Student: The target is a cupin domain-containing protein: MTMQRKLVHILFLLIISMNANAQQAVARKDLLAVTFDSRAVDNVQAKEITMGAAQRAPLHRHPCPVVGYITEGTLIYQIQGQPAQTLNKGDAFYEPAETEIARFDNASASAPLKFIVFYLSTGEQPLIEILTKASNK

The starting minibinder is: DDEIVLRFDEDALSDEDIQLLWQLYYYLNRMNDADGEDASAEERREFREFLRKNADNPAVRRALQQ

Here is the predicted structure of the unmutated complex.
């Protein structure tokens, strides 16, 4: 086998290798795995939400499970009675049904927070309930 | 201290109105903190500025009249 024929075989093997790399298996990254009691879901609403710099949410809850994904910025997330979490772009989160959310804040004083939420419902309305104190004072 | 559950119809309100009501109720909860912790001077100033900018919004006006 001449030098030139050896070089052609080497180049062909490199091309096959490059094509095999371009056809690599789908990469998977686990973002969220949660379990909740069995329930009907016949409605899914997805919303992209932007919270401006330093915006903070009131105490709230949802009648249905909510899953979300952060596309930009940093979230301070806290279920009532649990430690707060700092979540960044690329993180997923879960708001359980009928669970008080104590903090849902944009952690940045200068940049927006953007995220997508999916409401897994059976036609419940409203999808958000704000909890506040009675004003007798 | 009684707890009130506030519901609003997301289909009847614009996304902008919902965000304004979200901010309004955040501030109202801070002003009415039943644990005895007062809102800071900065939070009170922020709330006054929020009201100055948004009091003419019909959804905000309705909420404040309750």
């Amino acid at each position: 086998m001449t030098m030139q024929r050896k070089l052609v075989h080497i180049l062909f093997l490199l091309i096959i290798s490059m094509n095999a790399n371009a056809q690599q298996a789908v990469a998977r990254k686990d973002l969220l795995a949660v379990t909740f009691d069995s329930r009907a879901v016949d409605n899914v609403q997805a919303k992209e939400i932007t919270m401006g710099a330093a915006q903070r949410a009131p105490l709230h809850r949802h009648p249905c499970p909510v899953v979300g994904y952060i596309t930009e910025g940093t979230l301070i997330y806290q279920i009532q009675g649990q430690p707060a979490q700092t979540l960044n772009k690329g993180d997923a989160f879960y708001e359980p049904a009928e669970t008080e959310i104590a903090r849902f804040d944009n952690a940045s004083a200068s940049a927006p927070l953007k995220f997508i939420v999916f409401y897994l419902s059976t036609g419940e309305q409203p999808l958000i309930e704000i909890l506040t104190k009675a004003s007798n004072k | 201290d009684d707890e009130i559950v506030l519901r609003f119809d997301e289909d009847a309100l614009s996304d902008e109105d919902i965000q304004l009501l979200w901010q309004l109720y955040y501030y109202l909860n801070r002003m009415n903190d039943a644990d005895g912790e007062d809102a800071s001077a900065e939070e009170r100033r922020e709330f006054r500025e929020f009201l100055r900018k948004n009091a003419d919004n019909p959804a905000v006006r309705r909420a404040l009249q309750q």

What is the site like?

Tutor: It centres on two target stretches, A54 to L59 and I128 to N136, which mix hydrophobic side chains, charges and strand backbone. Every structure and outcome here is computed rather than measured. I mark target residues as such; all others are the binder's.

Student: The first round makes the loop mutations D1→Q and D11→E. Is that predicted to be affinity-enhancing, affinity-reducing or affinity-neutral?

Tutor: The start has no reliable placement on the target, so neither aspartate has known contacts. The prediction is affinity-neutral. The variant is equally unsettled, and the start remains the running best.

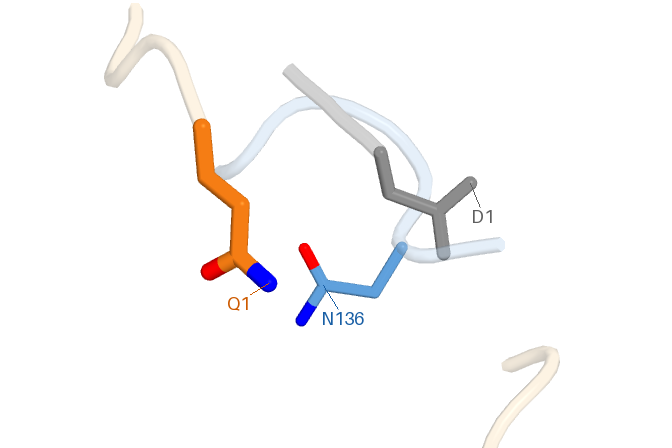
D1→Q near target N136, with the old binder overlaid on the new pose (old side chain gray, new orange, target blue). Dashes in these pictures mark polar contacts in a single prediction; the discussion ignores those that don't recur across predictions.

Student: With F8→L, in a loop, would the binder hold on more firmly?

Tutor: No, about as firmly as before, by prediction. It still finds no definite position, so F8 stays.

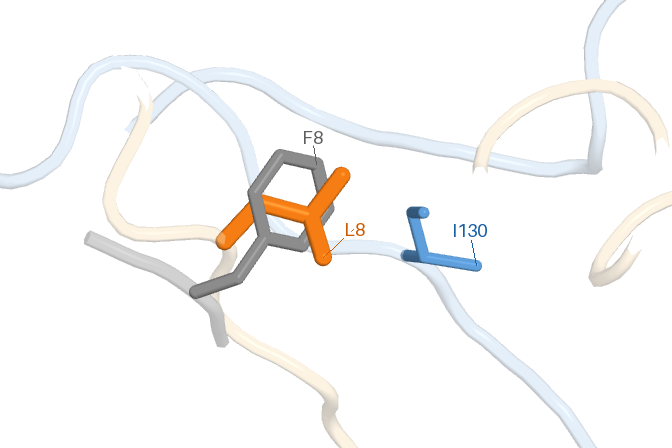
F8→L beside target I130.

Student: How does binding shift, if at all, with L6→V in the strand?

Tutor: Predicted binding shifts upward, giving a new running best. The binder now docks, with V6 hydrogen-bonded to target I130, backbone to backbone. Valine's branching favors extended strands, which may encourage this pairing.

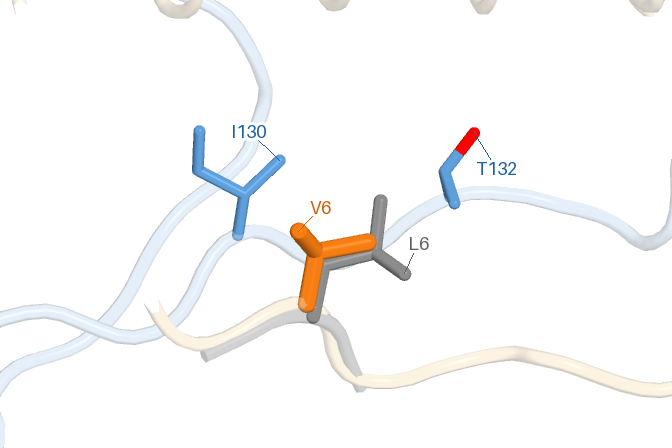
L6→V beside target I130 and T132.

Student: I4 pairs with target T132's backbone and packs against target T132 and A134. How would you categorise I4→T?

Tutor: Affinity-neutral in the model, so it is not kept. Threonine loses that packing but retains the backbone bond, which perhaps matters more here.

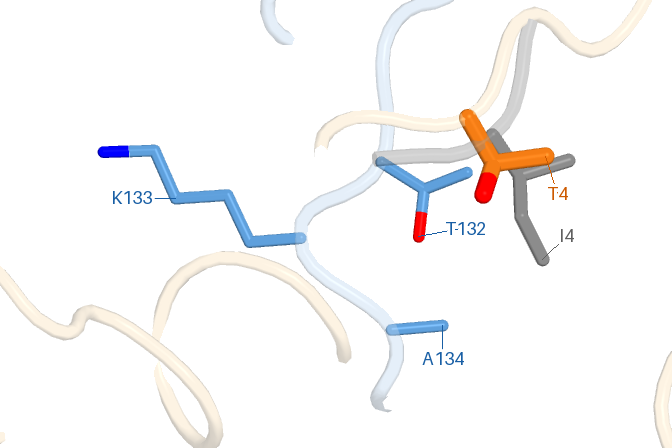
I4→T beside target T132, K133 and A134.

Student: V6 bonds to target I130, and E43 forms a salt bridge with target R56. Would V6→F with E43→W hold more firmly?

Tutor: No, less firmly, the prediction says, and the docking becomes uncertain. Crowding at the strand or loss of the charge pair could be responsible.

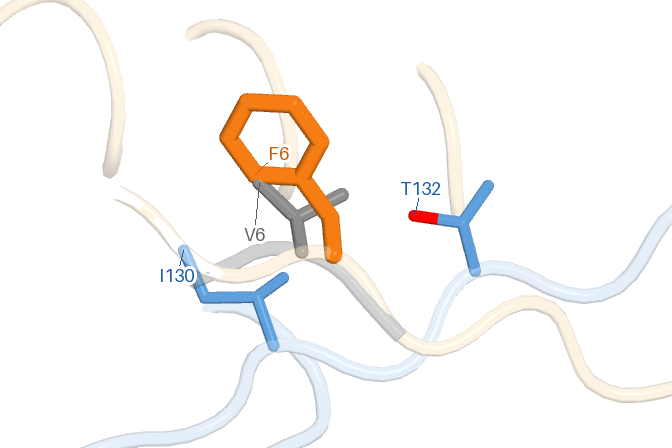
V6→F beside target I130 and T132.

Student: Y26 lies against target R56, A57 and P58, N29 hydrogen-bonds to target L131 and T132, and A34 grazes target K133. How does binding shift with Y26→W, N29→Y and A34→L?

Tutor: Computed binding shifts downward, with no dependable pose left. All three side chains grow and may not fit, but none can be blamed alone.

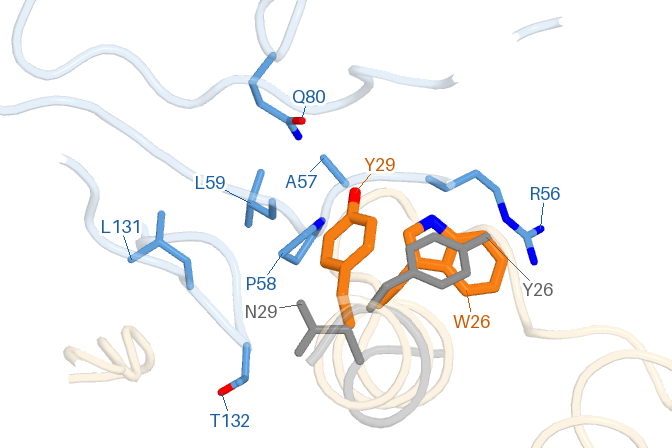
Y26→W and N29→Y near target R56, P58, L131 and T132.

Student: V5 rests against target E129. Which category does V5→I fall into?

Tutor: Predicted affinity-neutral, so V5 stays. Isoleucine meets the same residue, and its extra carbon apparently adds little.

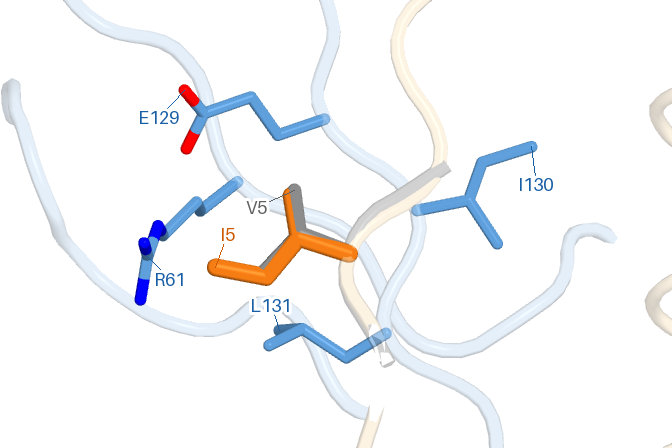
V5→I beside target E129 and L131.

Student: D11 has no stable contact, Q23 hydrogen-bonds to target Q55, and Y25 touches target P58, I130 and T132. Would D11→T, Q23→Y and Y25→F tighten the hold?

Tutor: No, the modelled hold loosens and the placement becomes unreliable. Losing Q23's amide or Y25's hydroxyl might matter, but the effects are not separated.

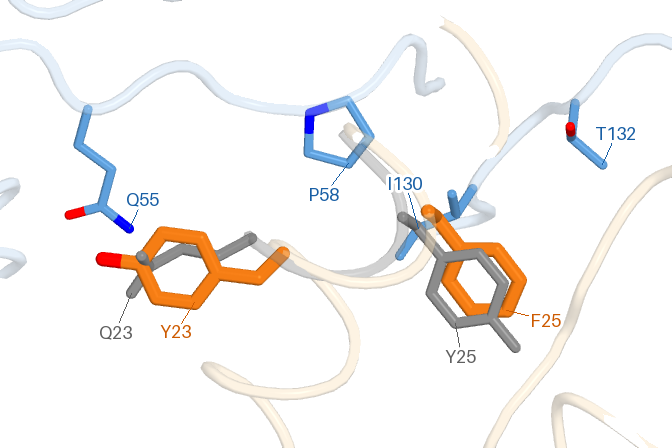
Y25→F and Q23→Y near target Q55, P58, I130 and T132.

Student: E3 touches target L131 and sits near target E100, while L28 makes no lasting contact. How does binding shift with E3→F and L28→I?

Tutor: Upward, as predicted, and both join the running best. F3 nestles against target L59, L131 and K133, while I28 only brushes target T132. Replacing charge repulsion with hydrophobic packing is a plausible reason, though neither mutation is tested alone.

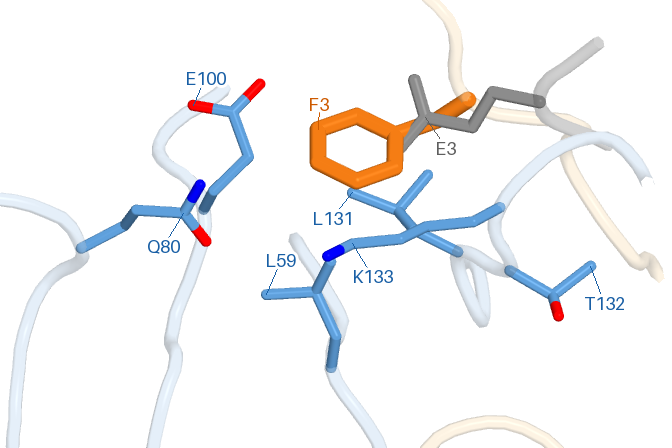
E3→F among target L59, E100, L131 and K133.

Student: Y26, in the first helix, hydrogen-bonds to target R56 and lies along target R56 to P58. How would you categorise Y26→R?

Tutor: Predicted affinity-enhancing, and it is carried forward. Arginine keeps the packing and bonds to target A57's backbone, while D11 gains a salt bridge with target K47. Such gains seem to outweigh placing a positive charge beside target R56, which also loses its bridge to binder E46.

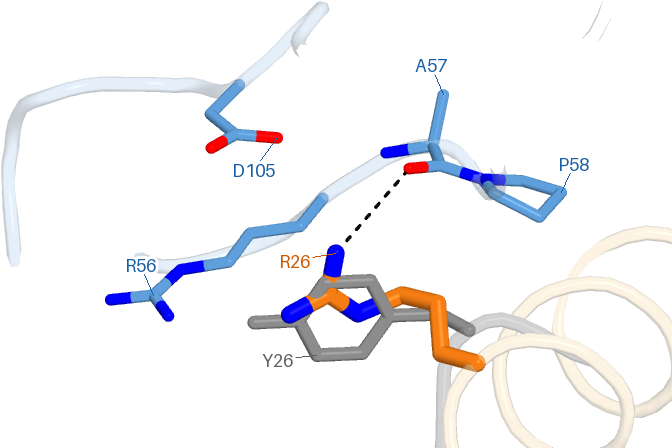
Y26→R near target R56, A57, P58 and D105.

Student: I4 pairs with target T132, and W22 covers target M51, A57 and P58. Would I4→T with W22→H grip more firmly?

Tutor: No, far less firmly in the model. T4 keeps the backbone bond, but H22 reaches only target P58 and I130, and R7's contacts disappear. Since I4→T is neutral earlier, losing the large tryptophan ring is the likelier cause.

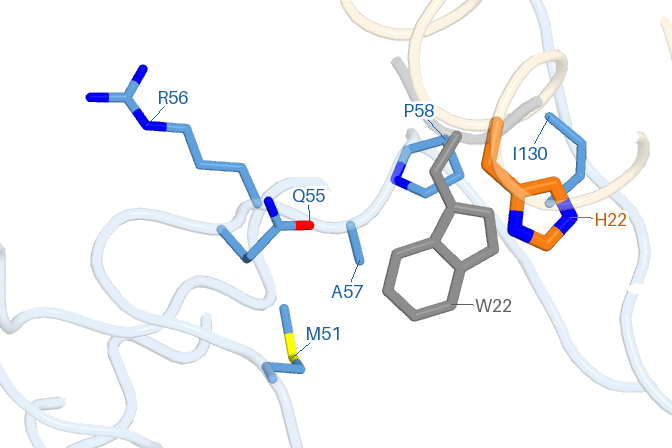
W22→H near target M51, A57, P58 and I130.

Student: R26 bonds to target A57, and A34 now skims target N136. Does binding shift with R26→K and A34→M?

Tutor: Predicted binding doesn't shift, so neither is kept. Lysine preserves that bond and bridges to target D105 but packs less, while M34 meets target T132 and K133. N29 and N32 lose contacts, so gains and losses may cancel.

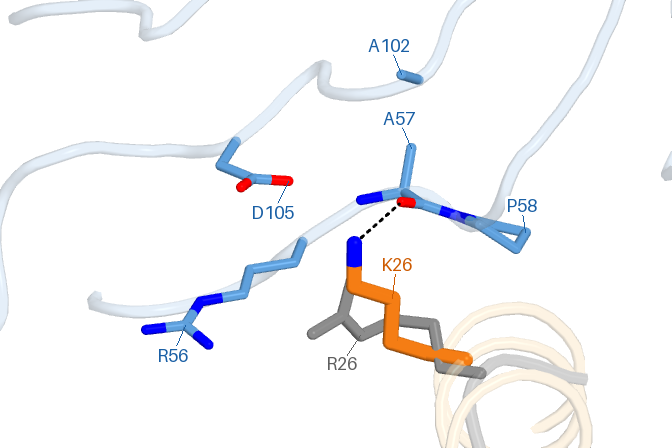
R26→K near target R56, A57 and D105.

Student: I4 leans on target T132 and A134, and Q19 on target Q55. What category fits I4→A with Q19→I?

Tutor: Affinity-reducing, as computed. I19 still touches target Q55, while A4 keeps only the backbone bond. Threonine can shed the same packing harmlessly, so alanine's weaker strand preference, or the mutation at 19, may be the cost.

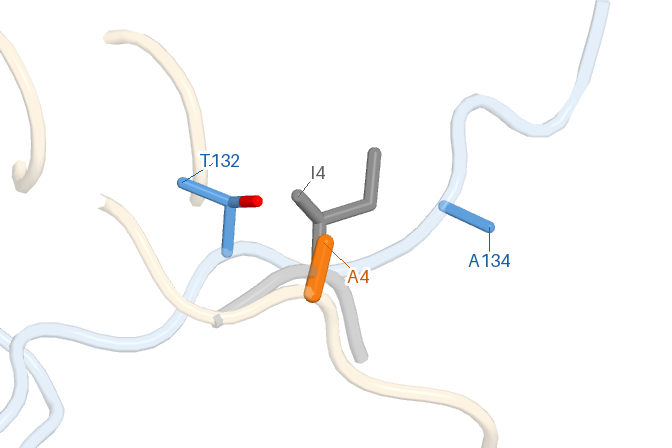
I4→A beside target T132 and A134.

Student: R26 lies along target R56 to P58, and the binder's loop residue A55 has no regular partner. Would R26→Y with A55→G hold more firmly?

Tutor: No, it is expected to hold less firmly. Tyrosine bonds to target R56 again, but the links to target A57's backbone and target K47 vanish. Undoing the earlier gain probably explains this, though glycine could contribute.

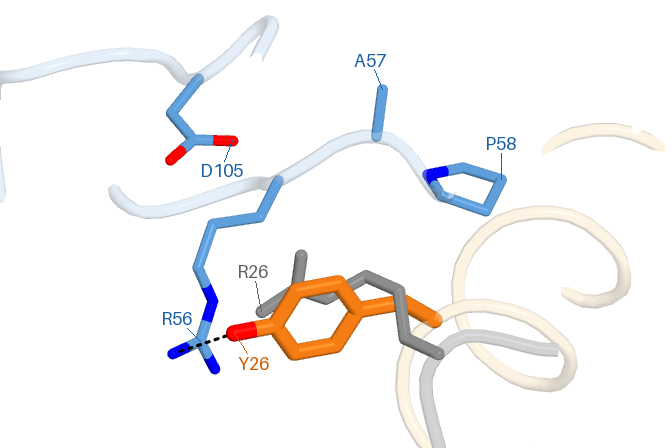
R26→Y near target R56, A57, P58 and D105.

Student: Q19 touches target Q55 from the first helix. How does binding shift with Q19→Y?

Tutor: It doesn't shift in the prediction, and the running best stands. Y19 keeps that contact, and both it and Q23 bond to target R56's backbone. Lost contacts at E10 and D11 may offset this.

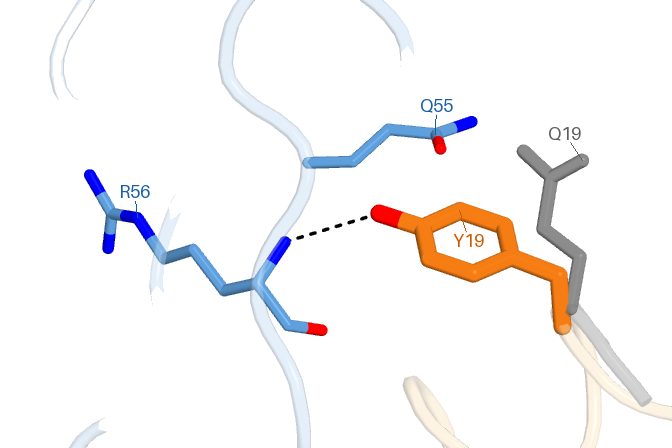
Q19→Y beside target Q55 and R56.

Student: F8 sits against target I130, and Q19 against target Q55. How would you categorise F8→L together with Q19→Y?

Tutor: Predicted affinity-enhancing, so both enter the running best. Each keeps its partner, and Q23 bonds to target R56's backbone. Q19→Y alone is neutral, so leucine appears to make the difference in this setting, despite doing nothing for the undocked start. The contacts don't show why.

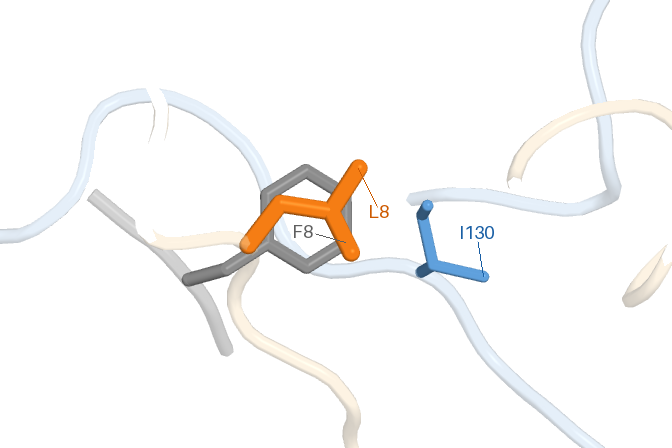
F8→L against target I130.

Student: V5 touches target E129, V6 pairs with target I130, and E10 hardly reaches target I128. Would V5→I, V6→F and E10→H give a firmer hold?

Tutor: No, a far weaker one is predicted. Packing actually grows, against target L131, T132 and I128, though N29 loses its bond to target L131. V6→F appears in two losing variants, which suggests excess bulk there without proving it.

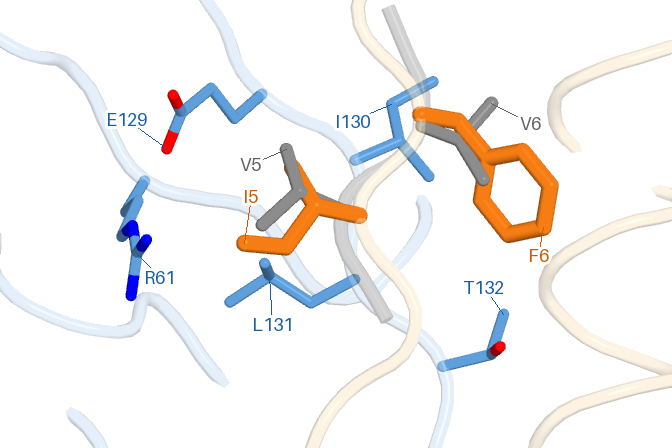
V6→F and V5→I along target E129 to T132.

Student: D1 has no persistent contact, Y25 rests on target I130 and T132, and N29 bonds to the backbone of target L131 and K133. How does binding shift with D1→S, Y25→H and N29→L?

Tutor: Modelled binding shifts sharply downward, and no trustworthy pose remains. Leucine's side chain cannot make asparagine's hydrogen bonds, and histidine offers less hydrophobic surface than tyrosine. Either could unseat the helix.

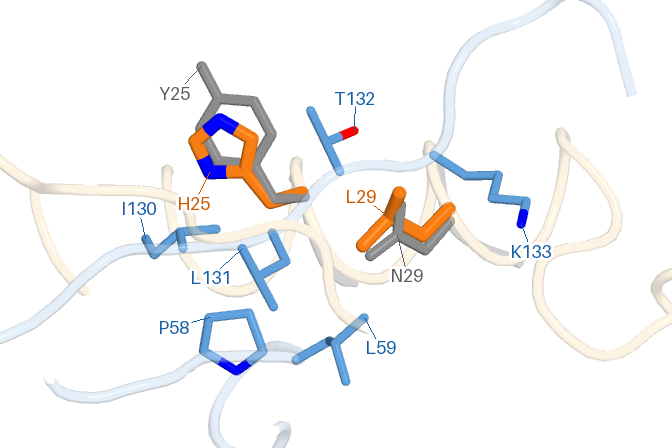
N29→L and Y25→H, overlaid on the earlier pose, near target I130 to K133.

Student: I4 bonds to target T132's backbone, while the helix residues L20 and R45 lack steady partners. What category fits I4→T, L20→A and R45→A?

Tutor: Affinity-enhancing by prediction, and all three are kept. T4 retains the bond and packs against target T132, while neither alanine engages the target. That small change hardly explains the gain, and no single mutation earns the credit.

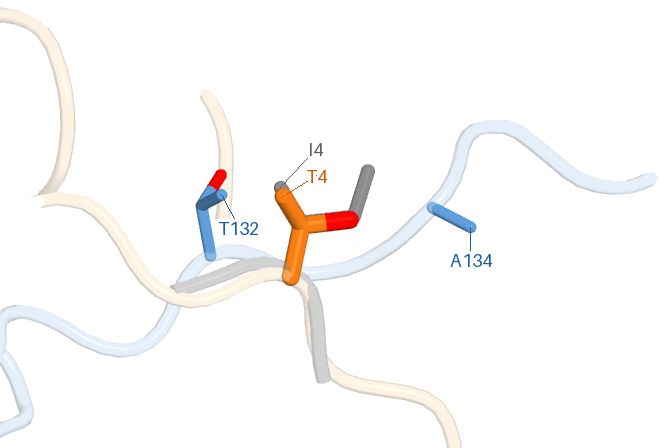
I4→T beside target T132 and A134.

Student: Which design is best overall?

Tutor: This latest one, with a confident interface and far better predicted binding than the start. It carries E3→F, I4→T, L6→V, F8→L, Q19→Y, L20→A, Y26→R, L28→I and R45→A.

Its sequence is: DDFTVVRLDEDALSDEDIYALWQLYRYINRMNDADGEDASAEERAEFREFLRKNADNPAVRRALQQ

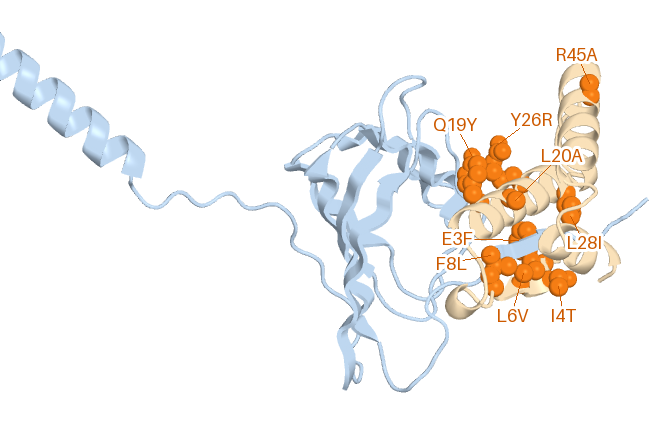
The final complex, with the target pale blue, the binder pale orange and the mutated side chains as orange spheres.

Student: So what does this target want from a binder?

Tutor: The predictions favor a strand paired with the backbone of target I130 and T132, using strand-friendly branched residues: valine at 6, and threonine or isoleucine at 4. Hydrophobic side chains flank them, with F3 against target L59 and L131, and L8 against target I130.

On the first helix, they favor a large aromatic at 22 over target A57 and P58, tyrosines at 19 and 25, and asparagine at 29 to bond with the target's backbone. At 26, arginine beats tyrosine, and lysine may serve too.

They argue against an acid at 3, bulk at 6, alanine at 4, a smaller ring at 22, and replacing Y25 or N29, although each of those warnings comes from mutations made in combination.